Researcher: This site on carbon monoxide dehydrogenase from Chloroflexota mixes exposed hydrophobic side chains and glycines with arginines and lysines. How does a small helical binder cover the greasy parts while satisfying the polar groups around them?

The target sequence is: MILKDSFTVDAPLEDVWAFLQDIPRLSACIPGIEEVEEIEPDVYRGVMKVKVGPLSAKFSGQVKVLERVAPERLVALVEGEDHSSASSAKATFKGVLTREKNGTRLEYETDVSMRGRLAQFGFAVIRGTAKKMTGIFAKNMQEALKS

The starting 94-residue minibinder is: SDEEEEREALEELKQLARQALAKAKQLGDSKLAALVERAIAMLNKIKAPELSNDALATIQYVARQTVNGAITYEEALKIRRGKDDPFIQELLSQ

Structure prediction before any mutation:
């Protein structure tokens, strides 16, 4: 399924791009992230908690940066598993930064496939969950860039 | 459109709930069947935007588990996700 979202941050493009490269600061803005470490150049391993309705999952997985065109575009492959819910997810993330008069617009799409108990949920539920996470991320990122 | 997707999601949920009702009756879980039947009646009276994402997800989960024969009435009542949603509160108050 394809999830799309966008938001604007009140900061220059170059500052937003530099923030996105600072994995510790970035990961602190993502709801549910617990651990993140770079294990090779452009390869990260981490843990993320996700709740969808009554189902809770704690994904352990990896992110691999497939394409980076500084300062505006990034493509990443995300894979994760949670044994307790017998769920797995694979996603291709594509993000683009665009300069605006009063900030930077971040647009992205995520092509997600899920297996196991999470796959039982329909598109509307998954999109609503993703939109909530985007709202939290956008707020946290804006606050981080003010300081 | 988002409005069309929300209407489709509600209609799919009603269809799934009808399957869950049939399964609950087949299994002889009369309390679960009554809960599901009340949920169907309530779903027929609302528009999709009146459900929170947590409520939609919880009802979908319970209905799916019921269809699979994987949940009992007592297990369904223990689920707290979406409990602050007006739909869920009304459903459980009966």
């Amino acid at each position: 399924m394809i999830l799309k979202d966008s938001f604007t941050v009140d900061a220059p493009l170059e500052d937003v791009w530099a923030f996105l490269q600072d994995i510790p600061r970035l990961s602190a803005c993502i709801p549910g992230i617990e651990e993140v470490e770079e294990i090779e150049p452009d390869v990260y391993r981490g843990v993320m908690k996700v709740k969808v309705g009554p189902l809770s999952a704690k994904f352990s997985g990896q992110v691999k940066v497939l394409e980076r065109v500084a300062p505006e575009r990034l493509v990443a492959l995300v894979e994760g598993e949670d044994h307790s819910s017998a769920s797995s997810a694979k996603a291709t993330f594509k993000g683009v930064l665009t300069r605006e008069k009063n900030g930077t617009r971040l647009e992205y799409e995520t092509d997600v496939s899920m297996r196991g108990r999470l796959a039982q949920f329909g598109f509307a539920v998954i999109r609503g969950t993703a939109k909530k996470m985007t709202g939290i991320f956008a707020k946290n990122m804006q606050e981080a860039l003010k300081s | 459109s988002d409005e069309e997707e929300e209407r489709e999601a509600l209609e799919e949920l009603k269809q799934l709930a009808r399957q869950a009702l049939a399964k609950a009756k087949q299994l002889g879980d009369s309390k679960l069947a009554a809960l599901v039947e009340r949920a169907i009646a309530m779903l027929n009276k609302i528009k999709a935007p009146e459900l929170s994402n947590d409520a939609l997800a919880t009802i979908q989960y319970v209905a799916r588990q019921t269809v699979n024969g994987a949940i009992t009435y007592e297990e369904a009542l223990k689920i707290r996700r979406g409990k602050d949603d007006p739909f869920i509160q009304e459903l459980l108050s009966q």

Modeller: All structures and binding changes here are computed, with each variant judged by its predicted interface rather than by measurement. Initially, the binder's third helix lies across the target's Phe121 and Val125, flanked by its first and fourth helices.

Researcher: What happens with the binder substitutions Asp2 to Trp, Tyr61 to Asn, Arg64 to Leu and Arg81 to Met?

Modeller: Predicted affinity falls sharply, and no reliable complex emerges. Originally, Asp2 pairs with target Arg127, Tyr61 covers target Pro54 and Phe121, and Arg81 hydrogen-bonds to the backbone of target Gly53. Any of these could be missed.

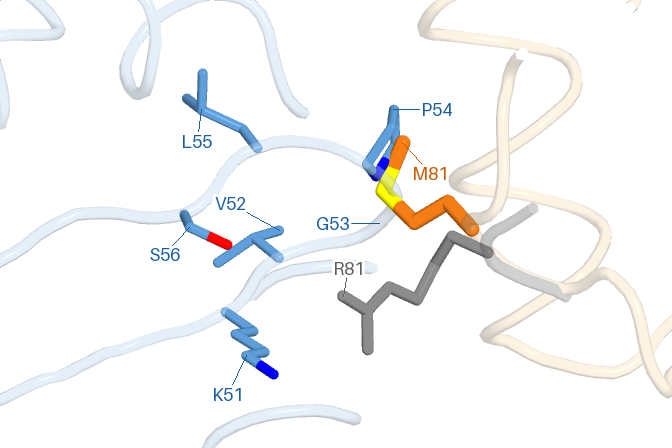
Arg81 to Met, overlaid on the earlier pose near target Lys51, Gly53 and Pro54, with the old side chain gray, the new orange and target residues blue. Dashes in these pictures mark polar contacts in a single prediction; the discussion ignores those that don't recur across predictions.

Researcher: And Asn53 to Asp alone, in the third helix?

Modeller: Predicted affinity is far lower, with the binder's placement uncertain. Asn53 hydrogen-bonds to the target's Val125 backbone and Thr129. Aspartate is similar in size but charged and unable to donate a hydrogen bond, so this spot probably wants a neutral donor.

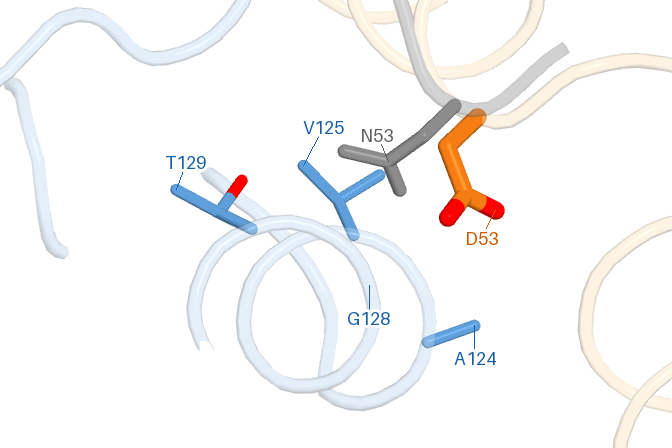
Asn53 to Asp, overlaid on the earlier pose beside target Val125, Gly128 and Thr129.

Researcher: What about its neighbor, Asp54 to Thr?

Modeller: Predicted affinity drops steeply, leaving no dependable pose. Asp54 only grazes target Gly53, so its contacts don't explain this. Threonine's branched side chain may suit the helix poorly.

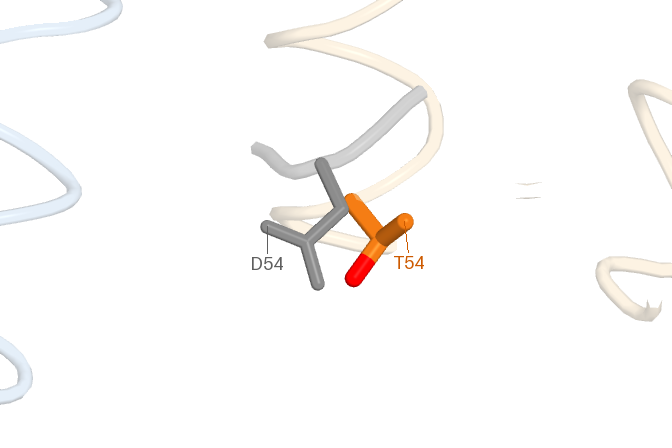
Asp54 to Thr, with no target residue close enough to draw.

Researcher: Suppose we combine Asp2 to Glu, Glu5 to Asp, Asp54 to Phe and Ala57 to Ser?

Modeller: Predicted affinity is much lower, and the complex is unresolved. The first two substitutions alter the reach of acids paired with target Arg127. Serine puts a hydroxyl where Ala57 nestles among target Val52, Phe121 and Val125, which may be costly, though none is tested alone.

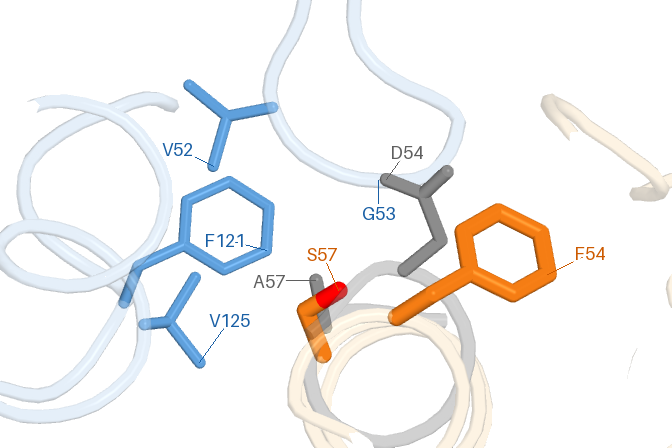
Ala57 to Ser and Asp54 to Phe, overlaid on the earlier pose near target Val52, Gly53, Phe121 and Val125.

Researcher: How about Asp2 to Leu, Leu56 to Met, Ala57 to Arg and Gln60 to Leu?

Modeller: Predicted affinity falls a long way, without a trustworthy pose. Arginine plausibly overfills alanine's hydrophobic niche, and leucine cannot reproduce Gln60's hydrogen bond to the backbone of target Gly122.

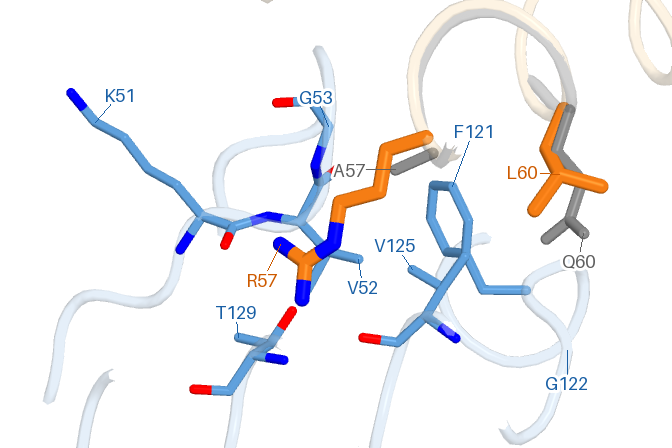
Ala57 to Arg and Gln60 to Leu, overlaid on the earlier pose near target Val52, Phe121, Gly122 and Val125.

Researcher: And Asn53 to Tyr, Leu56 to Trp, Ala57 to Met and Tyr61 to His?

Modeller: There is a large fall in predicted affinity, and no clear docking. The first three all enlarge residues that touch target Val125, so crowding is a reasonable guess. Histidine also shortens the reach of position 61, where tyrosine hydrogen-bonds to target Arg117.

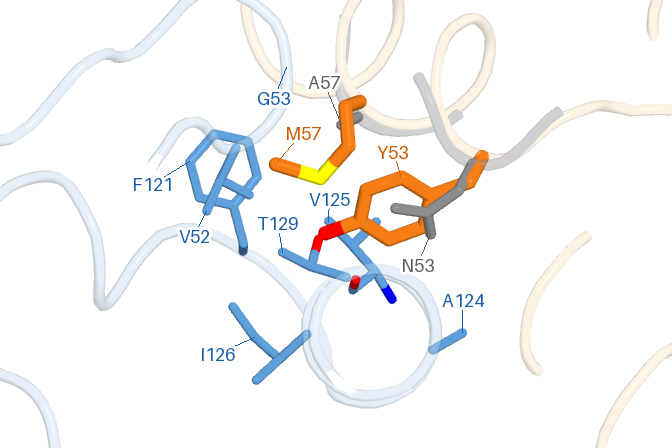
Asn53 to Tyr and Ala57 to Met, overlaid on the earlier pose near target Val52, Phe121, Val125 and Thr129.

Researcher: What do Asp2 to Glu, Gln65 to His and Ile79 to Gln do?

Modeller: Predicted affinity is far lower, with no convincing arrangement. Gln65 originally hydrogen-bonds to target Gln120, and Ile79, in the fourth helix, rests against target Pro54. A polar amide may cover that proline poorly, but the blame cannot be divided.

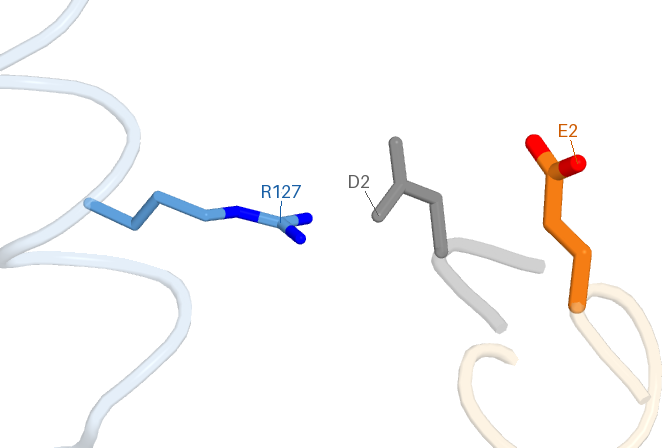
Asp2 to Glu, overlaid on the earlier pose beside target Arg127.

Researcher: What about Lys83 to Ser, in a binder loop?

Modeller: Predicted affinity rises, making this the best design so far. Neither residue holds a steady target contact, and nearby binder Arg81 actually loses its contacts with target Gly53 and Pro54. The contacts don't explain the gain, though less positive charge might suit this basic site.

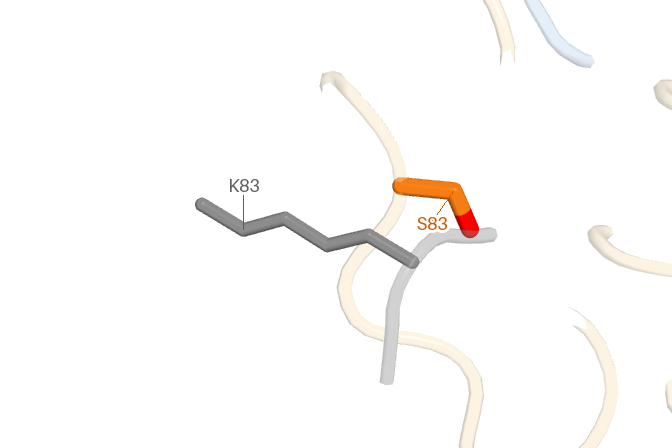
Lys83 to Ser, with no target residue within drawing range.

Researcher: Keeping Ser83, what does Ala63 to Leu do in the third helix?

Modeller: Predicted affinity is essentially unchanged, so Ala63 stays. Neither side chain engages the target. Elsewhere, binder Thr58 gains contact with target Pro54, while Asn53 loses its bond to the backbone of target Val125.

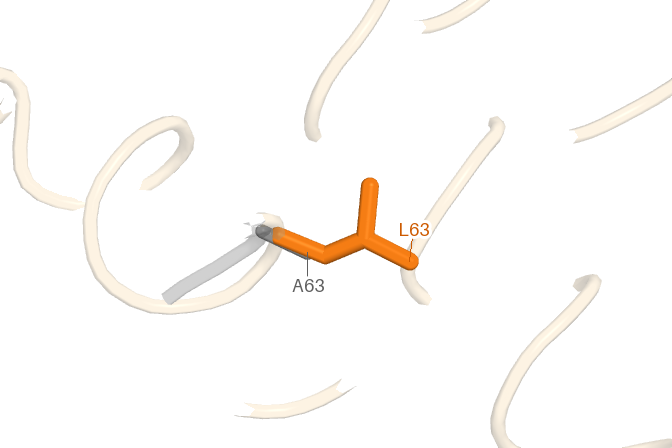
Ala63 to Leu, with no target residue near enough to show.

Researcher: And Asn53 to Gln, Gln60 to Ala, Tyr61 to Ile and Gln65 to Phe?

Modeller: Predicted affinity drops heavily, and the pose becomes uncertain. Ala60 and Ile61 offer less surface to target Phe121, and their side chains cannot hydrogen-bond to target Gly122 or Arg117. That may outweigh whatever Gln53 does.

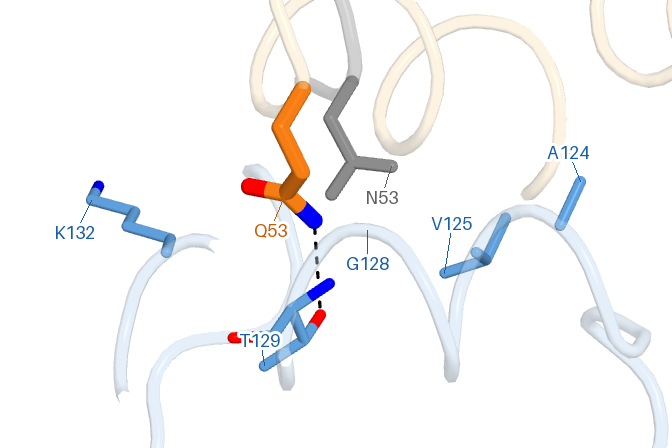
Asn53 to Gln beside target Val125, Gly128 and Thr129.

Researcher: What if Asn53 to Gln comes with Leu56 to Phe and Gln60 to Tyr?

Modeller: Predicted affinity holds about level, so these are not kept. Gln53 preserves asparagine's hydrogen bonds and lies against target Thr129. Phe56 adds target Ala124, and Tyr60 spreads onto target Val125 while still bonding to Gly122. However, binder Ala57 loses target Val125 and Tyr61 loses its bond to target Arg117, perhaps offsetting the gains.

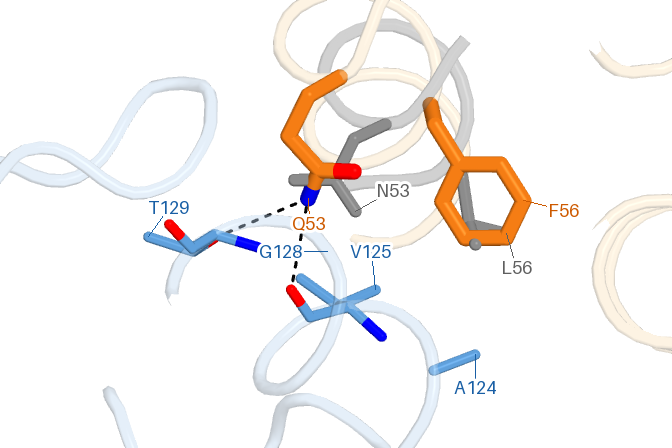
Asn53 to Gln and Leu56 to Phe near target Ala124, Val125, Gly128 and Thr129.

Researcher: And Asp2 to Asn with Asn53 to Gln and Gln60 to Tyr?

Modeller: Predicted affinity is higher, and all three enter the best design so far. Gln53 and Tyr60 again add packing while retaining hydrogen bonds. In the first helix, position 2 trades its salt bridge with target Arg127 for contact with target Lys131. Glu5 switches its salt bridge to Lys131, and Glu8 takes over Arg127. The edge over the previous variant could come from Asn2, from retaining Leu56, or both.

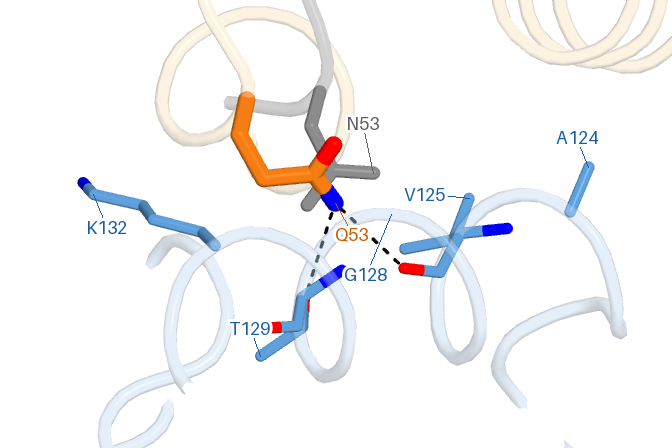
Asn53 to Gln near target Val125, Gly128, Thr129 and Lys132.

Researcher: From there, what about Glu12 to Lys, Tyr61 to Leu and Arg64 to Tyr?

Modeller: Predicted affinity falls markedly. Leu61 still touches target Pro54 and Phe121 but loses Leu55 and the Arg117 hydrogen bond, a plausible cause. Lys12 gives up glutamate's slight contact around target Phe123, and binder Ala9 leaves target Ala124. Tyr64 settles against target Gln120 without rescuing the variant.

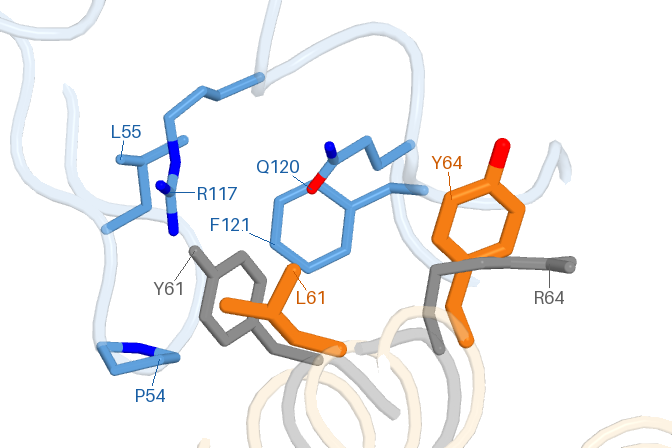
Tyr61 to Leu and Arg64 to Tyr near target Pro54, Leu55, Arg117, Gln120 and Phe121.

Researcher: How do Gln53 to Val, Asp54 to Glu, Arg64 to Leu and Ile79 to Tyr fare?

Modeller: Predicted affinity is lower. Val53 still touches target Gly128 and Thr129 but forfeits glutamine's hydrogen bonds, the likeliest cost. Glu54 keeps the salt bridge that Asp54 now makes with target Lys51, Leu64 meets target Gln120, and Tyr79 stays against target Pro54.

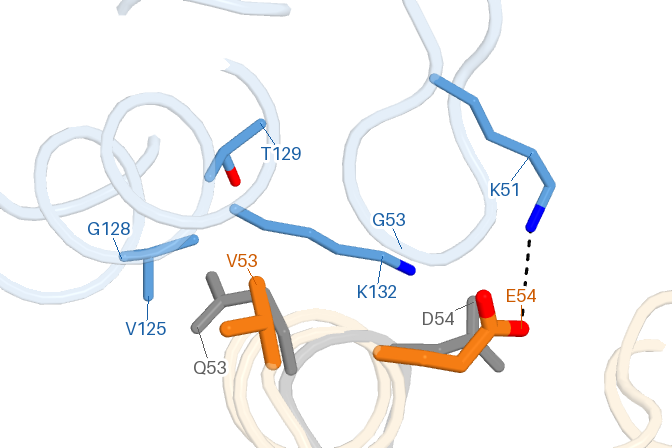
Gln53 to Val and Asp54 to Glu near target Lys51, Val125, Gly128 and Thr129.

Researcher: And Glu12 to Asp, Asp54 to Asn and Tyr60 to Pro?

Modeller: Predicted affinity plunges, with no credible complex. Proline removes the ring covering target Phe121 and Val125 and may kink the third helix. Asn54 also lacks the charge to pair with target Lys51.

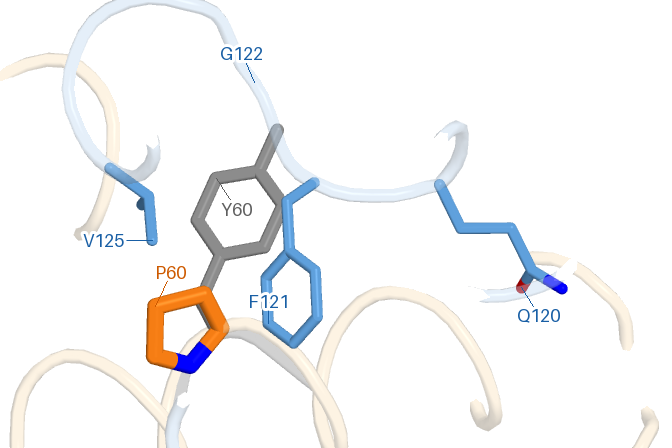
Tyr60 to Pro, overlaid on the earlier pose near target Phe121, Gly122 and Val125.

Researcher: What about Arg64 to Lys, Thr66 to Ile, Thr72 to Ser and Arg80 to Leu?

Modeller: Predicted affinity rises, and all four join the best design so far. Lys64 only brushes target Gln120, as arginine does, and the others make no lasting target contact. The interface doesn't explain it, though isoleucine and leucine might steady the binder's fold.

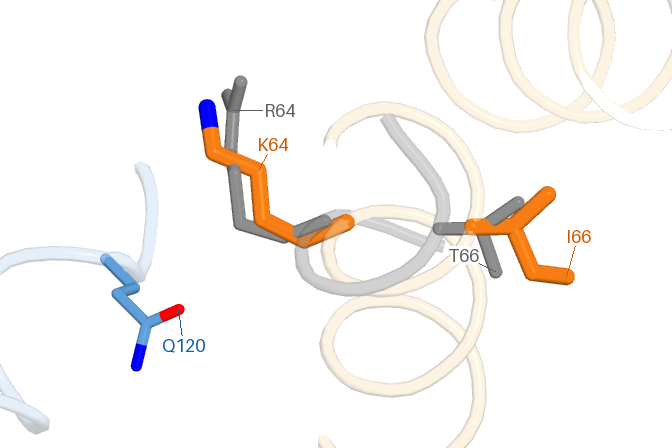
Arg64 to Lys and Thr66 to Ile, with target Gln120.

Researcher: And Gln53 to Met, Tyr60 to Trp, Tyr61 to Ser and Lys64 to Glu?

Modeller: Predicted affinity is much lower, and the binder docks differently. Met53 moves to target Leu55, Arg117 and Gln120, Trp60 reaches target Gly53 and Pro54, and Ser61 and Glu64 make only glancing contact. The hydrogen bonds from positions 53, 60 and 61 vanish, suggesting they help fix the orientation.

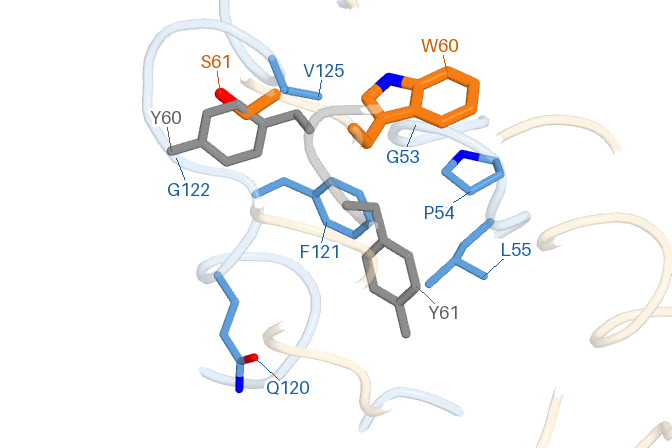
Tyr60 to Trp and Tyr61 to Ser near target Pro54, Leu55, Phe121 and Val125.

Researcher: What does Ser93 to Ala do, in the fifth helix?

Modeller: Predicted affinity scarcely moves, so Ser93 stays. Neither residue has a stable contact with the target.

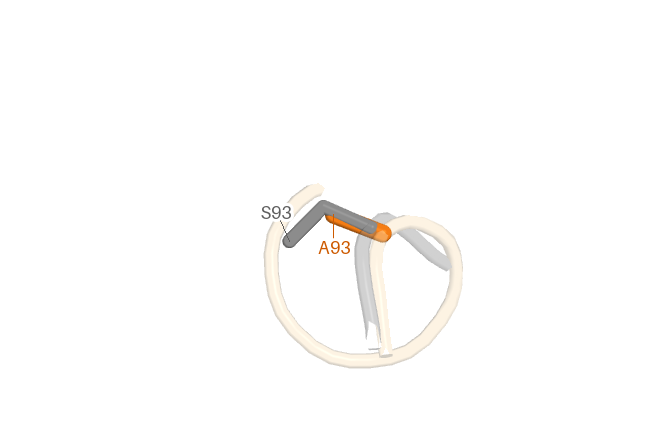
Ser93 to Ala, with no target residue close enough to appear.

Researcher: Which design is best overall?

Modeller: The one carrying Asn2, Gln53, Tyr60, Lys64, Ile66, Ser72, Leu80 and Ser83. Its predicted affinity is far higher than the start's, and its interface is modelled with confidence.

Its sequence is: SNEEEEREALEELKQLARQALAKAKQLGDSKLAALVERAIAMLNKIKAPELSQDALATIYYVAKQIVNGAISYEEALKILRGSDDPFIQELLSQ

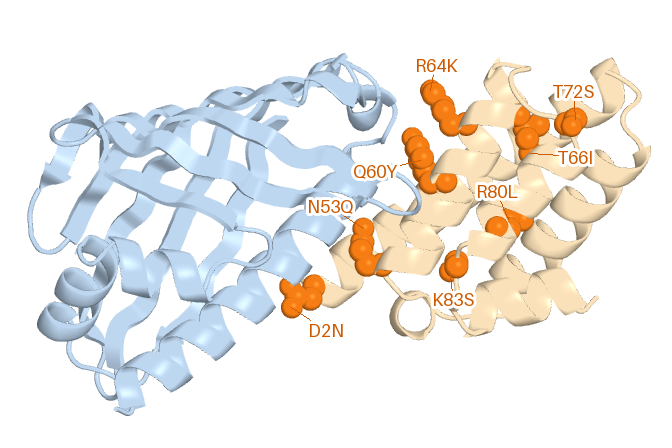
The final complex, with the target pale blue, the binder pale orange and side chains that differ from the start as orange spheres.

Researcher: So what does this target want from a binder?

Modeller: The predictions favor a helix that combines hydrophobic cover with well-placed hydrogen bonds. Binder position 53 suits a neutral amide, bonding to the target's Val125 backbone and Thr129. Tyrosine or glutamine at 60 covers target Phe121 and bonds to Gly122, while tyrosine at 61 spans target Pro54, Leu55 and Phe121 and bonds to Arg117.

Around these, binder Leu56 meets target Val125, a small Ala57 fits against target Val52, Thr58 and Ile79 cover target Pro54, and Gln65 bonds to target Gln120. Binder Glu5 and Glu8 supply negative charge for target Lys131 and Arg127. Positions outside the interface can also raise predicted affinity.

The predictions argue against aspartate at 53 and threonine at 54, each tested alone. Less certainly, since the evidence comes from combined substitutions, they disfavor enlarging Ala57, putting proline at 60, or replacing Tyr61 with anything smaller.